Q: Which surface of the target does this antibody Fv cover?

The target, a GFA family protein from Cyanophyceae: MKKTYRGSCHCGAVRYEVDLDLSQGTLKCNCSICTKTRAWLTTVQEDAFRLLSGYADLTEYQFNTKTIHHLFCKHCGVRSFGWGEDSESGRFYAIHISCLDDVLLDDLINAPIGYVDGRQDNWKISPIAIQHL

The starting Fv: VH: QITLKESGPTLVKPTQTLTLTCTFSGFSLSDKFVRVSWIRQPPGKALEWLALIKYDDRKTNNPSLKSRLTVTKDTSKNQVVLTMTNMDPVDTATYYCARNGDRGYLAYWGQGTLVTVSS VL: DIQMTQSPSSLSTSVGDRVTITCRASQGVHYVLAWYQQKPGKAPKLLIYEASKLQSGVASRFSGSGSGTDFTFTISSLQPEDVATYFCQQNADYPFTFGQGTKLEIK

This is the structural model for those sequences.
Amino acid sequence: MKKTYRGSCHCGAVRYEVDLDLSQGTLKCNCSICTKTRAWLTTVQEDAFRLLSGYADLTEYQFNTKTIHHLFCKHCGVRSFGWGEDSESGRFYAIHISCLDDVLLDDLINAPIGYVDGRQDNWKISPIAIQHL
Amino acid sequence: QITLKESGPTLVKPTQTLTLTCTFSGFSLSDKFVRVSWIRQPPGKALEWLALIKYDDRKTNNPSLKSRLTVTKDTSKNQVVLTMTNMDPVDTATYYCARNGDRGYLAYWGQGTLVTVSS
Amino acid sequence: DIQMTQSPSSLSTSVGDRVTITCRASQGVHYVLAWYQQKPGKAPKLLIYEASKLQSGVASRFSGSGSGTDFTFTISSLQPEDVATYFCQQNADYPFTFGQGTKLEIK
Repeated sequence: MKKTYRGSCHCGAVRYEVDLDLSQGTLKCNCSICTKTRAWLTTVQEDAFRLLSGYADLTEYQFNTKTIHHLFCKHCGVRSFGWGEDSESGRFYAIHISCLDDVLLDDLINAPIGYVDGRQDNWKISPIAIQHL
Repeated sequence: QITLKESGPTLVKPTQTLTLTCTFSGFSLSDKFVRVSWIRQPPGKALEWLALIKYDDRKTNNPSLKSRLTVTKDTSKNQVVLTMTNMDPVDTATYYCARNGDRGYLAYWGQGTLVTVSS
Repeated sequence: DIQMTQSPSSLSTSVGDRVTITCRASQGVHYVLAWYQQKPGKAPKLLIYEASKLQSGVASRFSGSGSGTDFTFTISSLQPEDVATYFCQQNADYPFTFGQGTKLEIK
């Protein structure tokens, strides 16, 4: 069931709301930045995301094709959300599940996790190894 | 209903310190996404953002004025106070306090108070 | 500081005309841009947030578009009550800078 969640970085400088249904799936990716940050995320369309404060407290990092805006709090370093644009669906937001502040433990435990092979830019197939994700 | 109102002196001599108070109602600075900003507008000129303060006393000042500005709050009185040192005639402006809306943009403004700096 | 440059600096046109005002940022601000209306002796009024989204209670003849560095504000059919100065503001990085304004008048 879709719910409204509040998310934040660790220090609270960045705060947002997002409408999402964790039972519809989450993902873990083996790309280089996701490996280093142990990313666990889901994506939502623009109308489901509301940044409440702190855009100017974010620093941006892009690499590879530079299509994804990886956003880190300037103060505490936490990557709580990011965004990109897709030619079919428009702007989307990547929501880092660990940064949702009011998620019930059972919802986290029961959230389906898809594994994607971002190292090969192949988002449609699972990576060969997932034990470390 | 959210309202903000600026109060303080309307005439200040050069080198003096200006203290302005923003008194508000309809919200509390204890709300975790709320922030109050100070903005000024010299007569006939562009708006200049001065500073903000958040519920947790985090502050950000315009770097061009950083050593001259102090912003404080008194949550129990619903007040935010701007202090600006070493006033100069070029600081003559209408001073506004404003609060963010739901998306972080300045949606609620006070009516402004004109501060004239002259001998 | 991110400099915001508006064009034109002033504009005189007729009731019913389409009005277009542009705003350029000296570096990318993504979608983190607002448009304000200011009438003489009054505080600014927020019209557009997030570059293109209409603030609650604002007439639908106002619109905005753009991202990155180039932004456009449009009044689809100018009304007499739209005589004002219009400002863009970026909220992407401190300090939150405003454009110099565009003064709109009716012929």

A: The heavy chain (HC) covers target Cys11, Ala13, Arg15, Arg50 and Leu52. The light chain (LC) covers the target's helical Tyr55 to Asp57 and reaches Glu46, Lys74, Trp83, Arg91 and Tyr93. Binder positions carry HC or LC, numbered sequentially along each chain. All structures and outcomes here are computed, not measured.

Q: What is the verdict on LC His30Gly: tighter, looser or the same?

A: Much looser, by prediction. This CDR-L1 histidine rests against target Tyr55 and Trp83, and the mutant has no reliable pose. Glycine probably leaves those rings unsupported. The starting design remains the incumbent, the best so far.

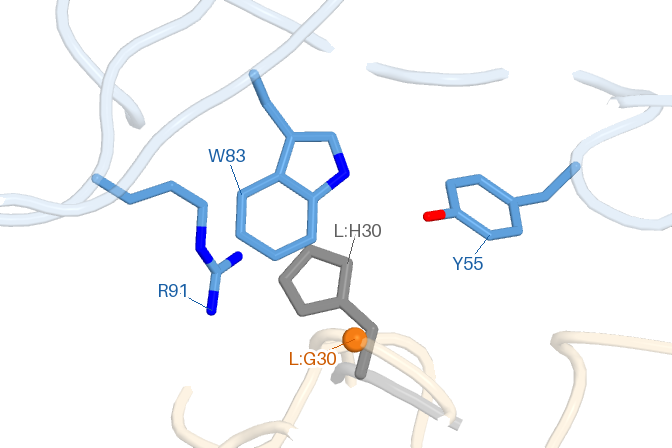
LC His30Gly, with the old side chain in gray, the new residue in orange and target Tyr55, Trp83 and Arg91 in blue. These views use one predicted model apiece and draw its polar contacts as dashes; some don't hold up in repeat predictions, and the text doesn't count them.

Q: Does HC Arg58Val improve affinity?

A: No, predicted affinity drops sharply. The CDR-H2 arginine touches target Cys11 and Ala13 and hydrogen-bonds to the Cys11 backbone. The mutant cannot be placed with confidence; valine may be too short to reach this loop.

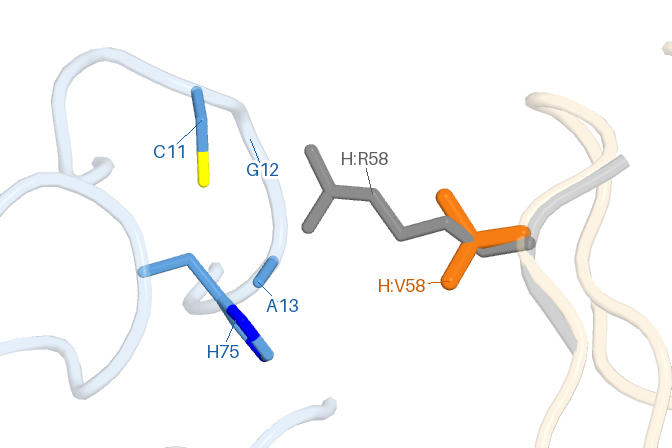
HC Arg58Val, overlaid on the earlier pose, with target Cys11, Gly12, Ala13 and His75.

Q: Should we expect an improvement from LC Tyr94Asn?

A: No, expect a steep decline. This CDR-L3 tyrosine lies against target Ala56 and Asp57, hydrogen-bonding to the latter. No convincing pose emerges with asparagine, which is polar but likely cannot match the ring's reach.

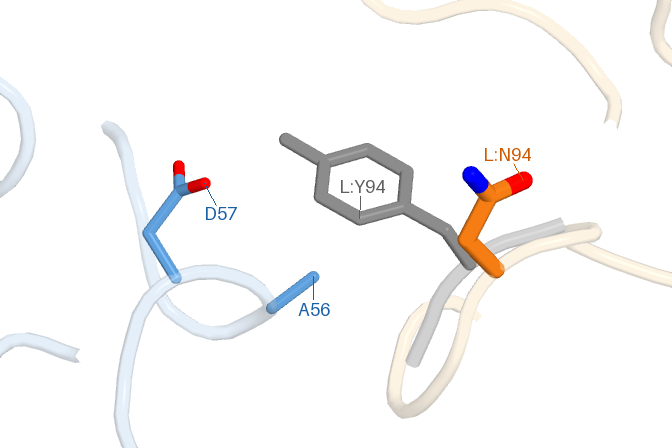
LC Tyr94Asn, overlaid on the earlier pose, with target Ala56 and Asp57.

Q: Is HC Arg58Ile likely to gain or lose affinity?

A: It is predicted to gain, and becomes the incumbent. Isoleucine gives up arginine's backbone hydrogen bond and nestles against target Cys11 and His75. The binder shifts, taking HC Lys32 away from the like charge of target Arg15 and toward His10, Cys11 and Gly12. One carbon more than valine may be enough for useful nonpolar packing.

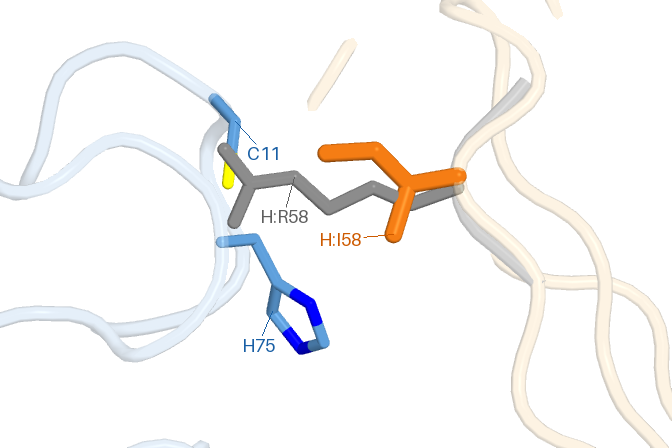
HC Arg58Ile in the new pose, with target Cys11 and His75.

Q: Tighter, looser or the same with HC Lys54Tyr?

A: Far looser, as modelled. In the incumbent, this CDR-H2 lysine hydrogen-bonds to the backbone of target Cys11 and touches Ala13. The mutant's placement is uncertain, perhaps because a rigid ring fits poorly where a flexible amine sits.

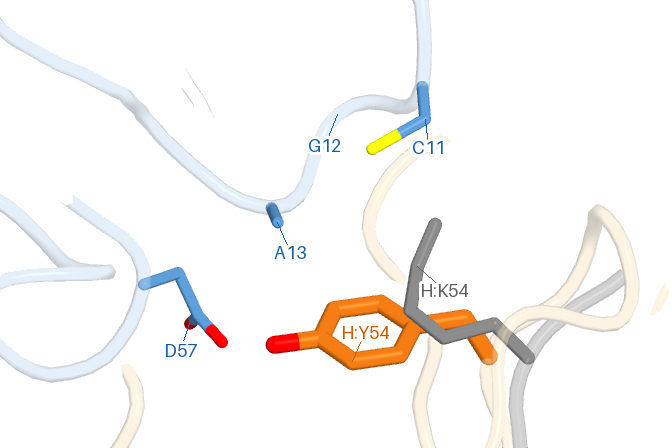
HC Lys54Tyr, overlaid on the earlier pose, with target Cys11, Ala13 and Asp57.

Q: Does affinity improve with HC Gly104Asp?

A: Yes, computed affinity improves, and the mutation is kept. The CDR-H3 glycine only grazes target Leu52 and Ser53. In a shifted pose, aspartate lies along target Leu51 to Ser53, pairs backbone to backbone with Leu51, and hydrogen-bonds to the backbone of Gly54 and Tyr55. Carboxylates readily accept bonds from backbone amides, which plausibly explains the gain.

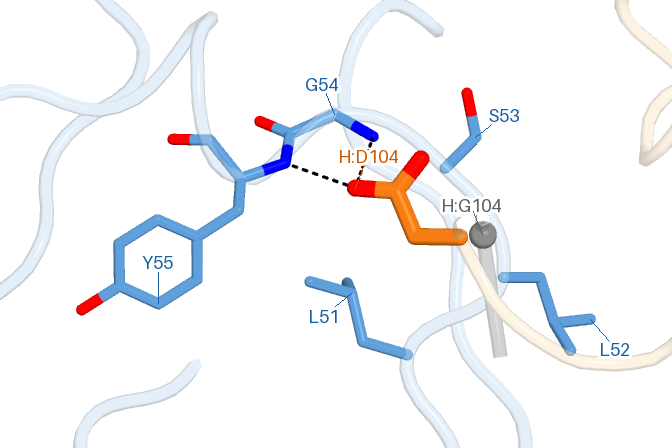
HC Gly104Asp in the new pose, with target Leu51 through Tyr55.

Q: If we introduce HC Arg103Tyr, should the binder improve?

A: No, expect no meaningful change. The CDR-H3 arginine leans on target Arg50 despite their like charges, whereas tyrosine settles on target Leu52. The pose moves and HC Lys32 leaves target Arg15, possibly offsetting any relief from repulsion. The incumbent keeps arginine.

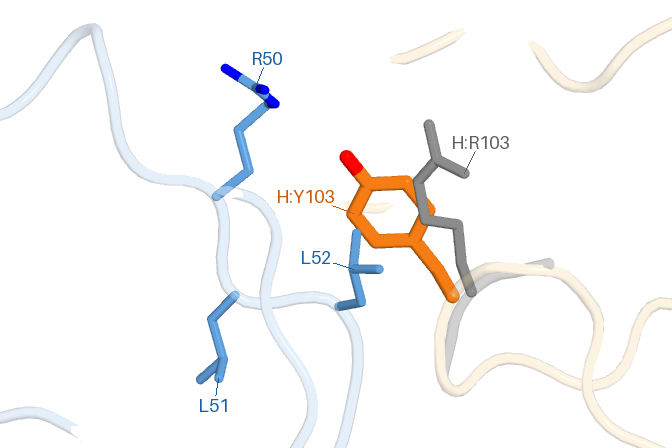
HC Arg103Tyr in the new pose, with target Arg50, Leu51 and Leu52.

Q: How do you assess HC Asp56Asn + LC Val32Leu + LC Lys53Tyr?

A: It is expected to lose affinity. HC Asn56 trades a salt bridge with target Arg15 for a hydrogen bond to the Cys11 backbone. LC Leu32 still touches target Tyr55, while LC Tyr53 loses lysine's salt bridge with target Glu46. The missing charge pairs may matter, but the pose also shifts and no mutation can be singled out.

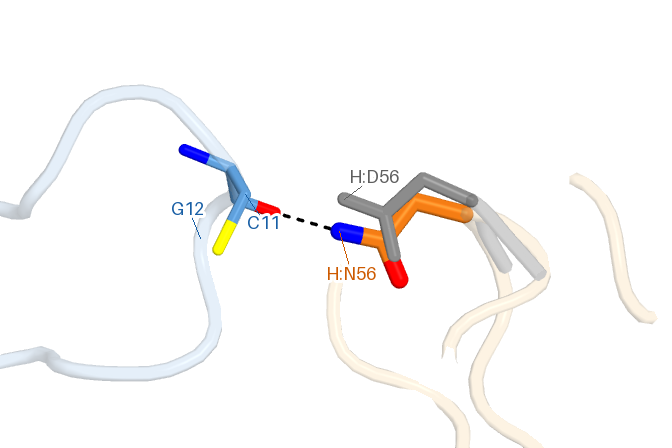
HC Asp56Asn in the new pose, with target Cys11 and Gly12.

Q: What is the verdict on HC Arg103Leu + HC Gly104's replacement changed again, Asp104Ser, + LC Tyr94Trp?

A: Much looser in the prediction, with no dependable pose. The mutant alters the contact with target Arg50, removes the carboxylate beside target Gly54 and Tyr55, and drops the hydroxyl near target Asp57. Any of these could contribute.

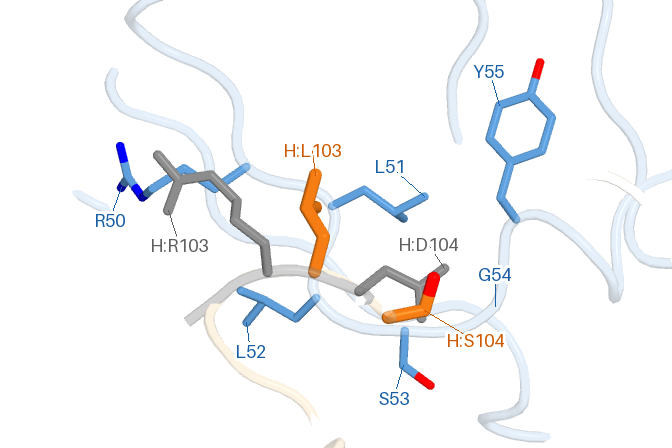
HC Arg103Leu + HC Asp104Ser, overlaid on the earlier pose, with target Arg50 through Tyr55.

Q: Does HC Phe33His + HC Leu106Phe + LC Asp93Glu improve affinity?

A: Yes, predicted affinity improves, and all three join the incumbent. In CDR-H1, phenylalanine touches target Arg6, Arg15 and Leu52, while histidine keeps only Leu52. HC position 106 makes no lasting target contact either way. LC Glu93 merely brushes target Ala56, where aspartate forms a salt bridge with target Lys74. These contacts do not explain the gain.

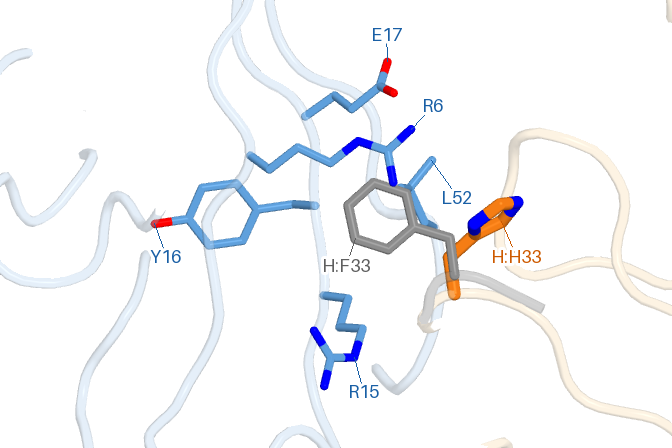
HC Phe33His with target Arg6, Arg15 and Leu52.

Q: Should we expect better from HC Arg103Phe + HC Asp104Ser + LC Val32Gln?

A: No, expect a large decline. No trustworthy pose appears once the contact with target Arg50, the backbone-binding carboxylate and the valine against target Tyr55 all change. Both mutants carrying HC Asp104Ser fare badly, which hints at the aspartate's value without isolating it.

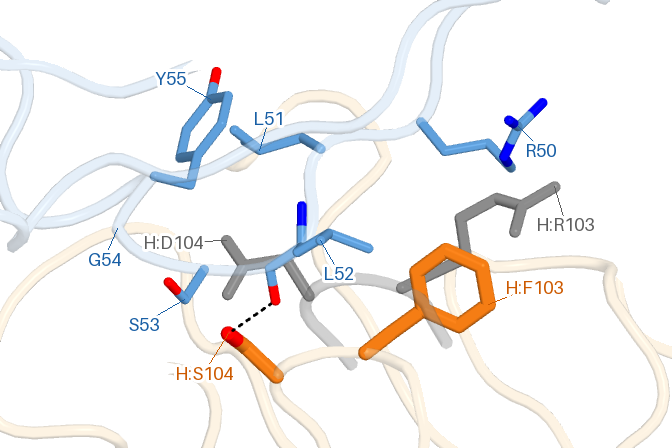
HC Arg103Phe + HC Asp104Ser with target Arg50 through Tyr55.

Q: Is LC Glu93Lys likely to gain or lose?

A: A loss of affinity is predicted. Both side chains only skim target Ala56, so local contacts say little. With the charge reversed, the binder shifts: HC Lys32 leaves target Arg15 and HC His33 leaves target Leu52, although HC Arg35 gains a salt bridge with target Asp57.

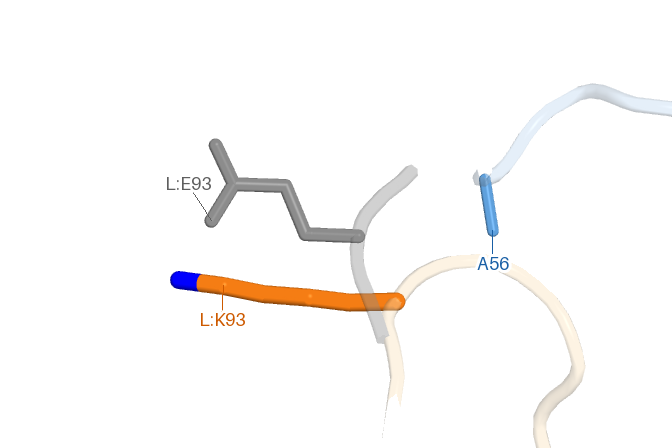
LC Glu93Lys with target Ala56.

Q: Is LC Asn91Phe tighter, looser or the same?

A: Looser, as computed. The CDR-L3 asparagine lightly touches target Tyr55 and Ala56, and phenylalanine just grazes Ala56. Its bulk adds no real packing and may be what displaces the binder, again breaking the CDR-H1 contacts with target Arg15 and Leu52.

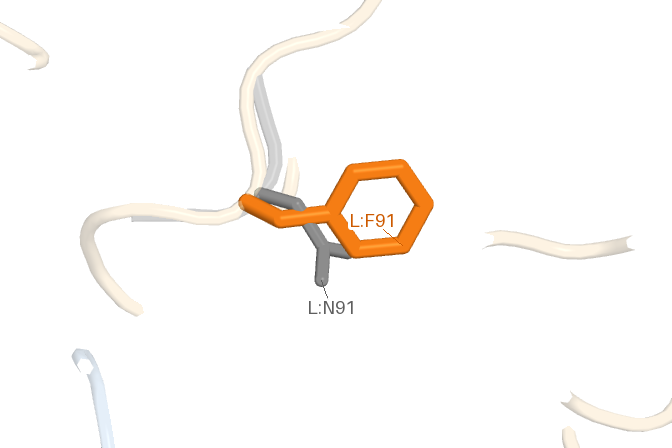
LC Asn91Phe in the new pose, with no target residue near enough to draw.

Q: Does LC Lys53Val raise affinity?

A: No, modelled affinity drops. The CDR-L2 lysine lies against target Glu46 in a salt bridge, though near the like charge of target Arg91. Valine makes no stable contact, and the pose shifts. The bridge seems worth more than the repulsion costs, consistent with the mutant carrying tyrosine here.

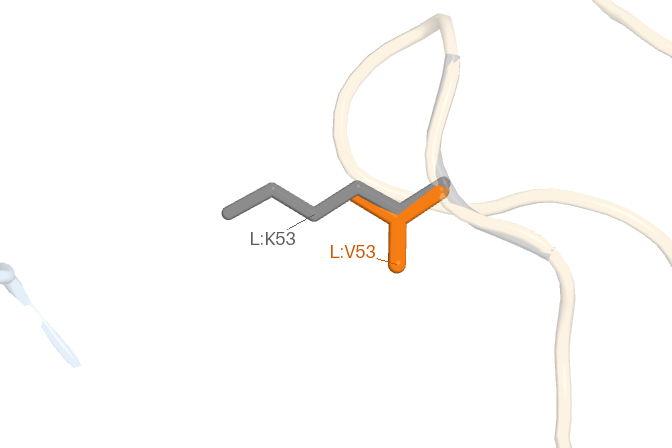
LC Lys53Val in the new pose, with no target residue near enough to draw.

Q: Would HC Arg103Met make the binder better?

A: No, expect a decline. Methionine exchanges arginine's contact with target Arg50 for packing against Leu51 and Tyr55 and backbone bonds to Leu51 and Leu52. However, HC Lys54 loses its present hydrogen bond to target Ala13 and salt bridge with Asp57, and HC Lys32 loses its bond to target Arg15. Those losses may outweigh the local gains.

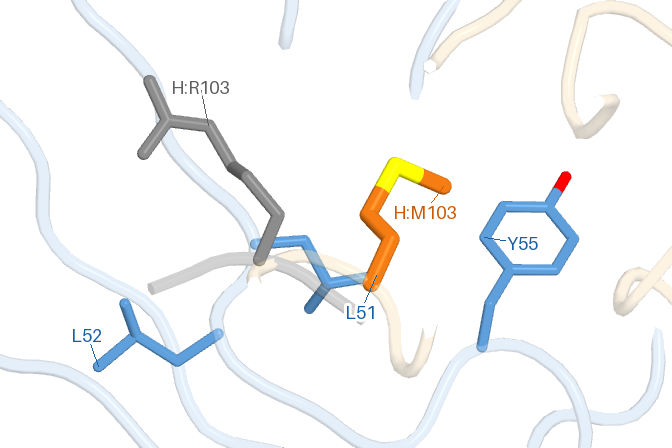
HC Arg103Met in the new pose, with target Leu51, Leu52 and Tyr55.

Q: Gain or loss for HC His33Phe + HC Arg35Ala + HC Lys54Trp?

A: A heavy predicted loss, with the pose left unresolved. In the incumbent, HC His33 meets target Leu52, HC Arg35 brushes target Ser53, and HC Lys54 holds target Ala13 and Asp57. An aromatic replacing that lysine is a suspect, given the tyrosine mutant, but the effects cannot be separated.

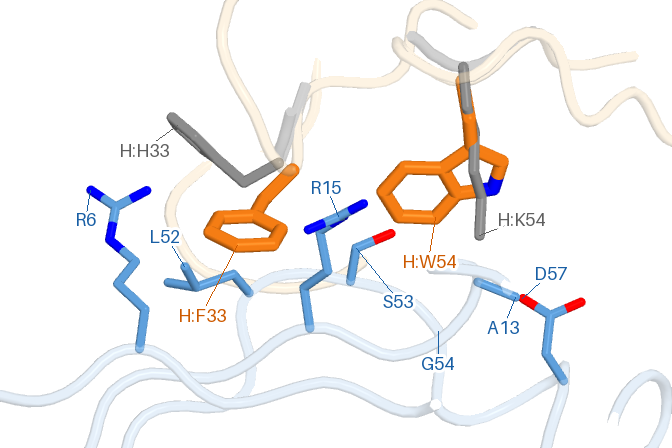
HC His33Phe + HC Lys54Trp, overlaid on the earlier pose, with target Ala13, Arg15, Leu52 and Asp57.

Q: What is the verdict on HC Ile58Val + LC Tyr31Ile + LC Tyr94Phe?

A: Looser, by prediction. In a shifted pose, HC Val58 loses isoleucine's contact, now with target Ala13. LC Tyr31 rests on target Trp83 and Arg91 and hydrogen-bonds to Tyr93, whereas isoleucine scarcely reaches the latter two. LC Phe94 keeps target Ala56 but lacks the hydroxyl for Asp57. Each trimmed side chain may contribute.

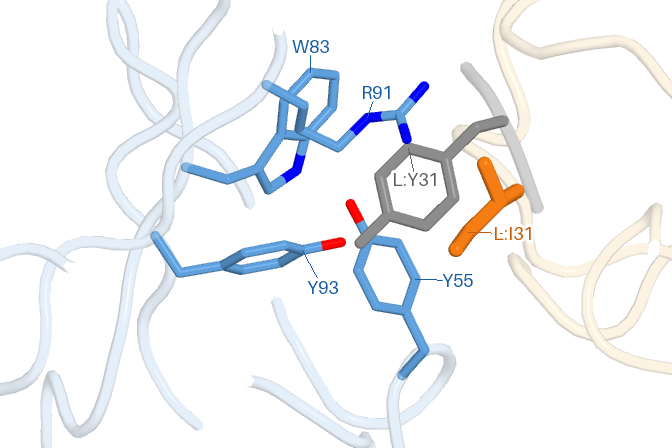
LC Tyr31Ile with target Tyr55, Trp83, Arg91 and Tyr93.

Q: Which design is best overall?

A: The one carrying HC Phe33His + HC Arg58Ile + HC Gly104Asp + HC Leu106Phe + LC Asp93Glu. It is predicted to be far better than the start, with moderate confidence in its interface.

Its sequence: VH: QITLKESGPTLVKPTQTLTLTCTFSGFSLSDKHVRVSWIRQPPGKALEWLALIKYDDIKTNNPSLKSRLTVTKDTSKNQVVLTMTNMDPVDTATYYCARNGDRDYFAYWGQGTLVTVSS VL: DIQMTQSPSSLSTSVGDRVTITCRASQGVHYVLAWYQQKPGKAPKLLIYEASKLQSGVASRFSGSGSGTDFTFTISSLQPEDVATYFCQQNAEYPFTFGQGTKLEIK

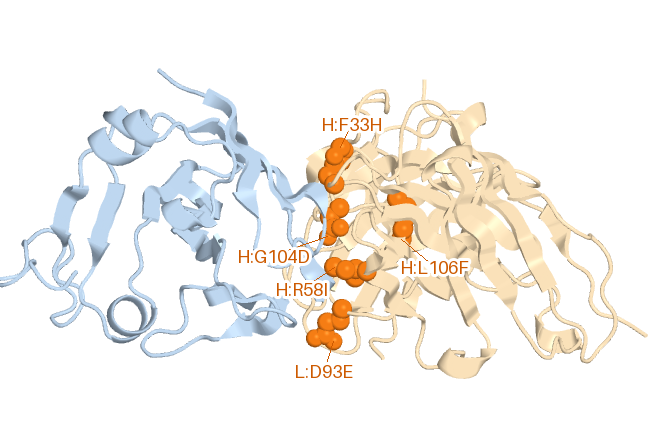
The final complex, with the target pale blue, the binder pale orange and side chains that differ from the start as orange spheres.

Q: What does this target want from a binder?

A: On the heavy chain, the predictions favor an aspartate at HC 104 to bond with the target backbone at Gly54 and Tyr55. Beside the target's Cys11 to Ala13 loop, they favor nonpolar isoleucine at HC 58 and a flexible lysine at HC 54 that also reaches target Asp57.

On the light chain, they favor rings that can hydrogen-bond: LC His30 by target Trp83 and Glu60, LC Tyr94 over target Ala56 and Asp57, and, less certainly, LC Tyr31 by target Arg91 and Tyr93. LC Lys53 supplies a positive partner for target Glu46.

They disfavor shrinking LC 30, LC 53 or LC 94, valine at HC 58, aromatics at HC 54, phenylalanine at LC 91 and lysine at LC 93. Removing the like charge at HC 103 brings no predicted benefit, so a better-looking local contact needs weighing against what moves elsewhere.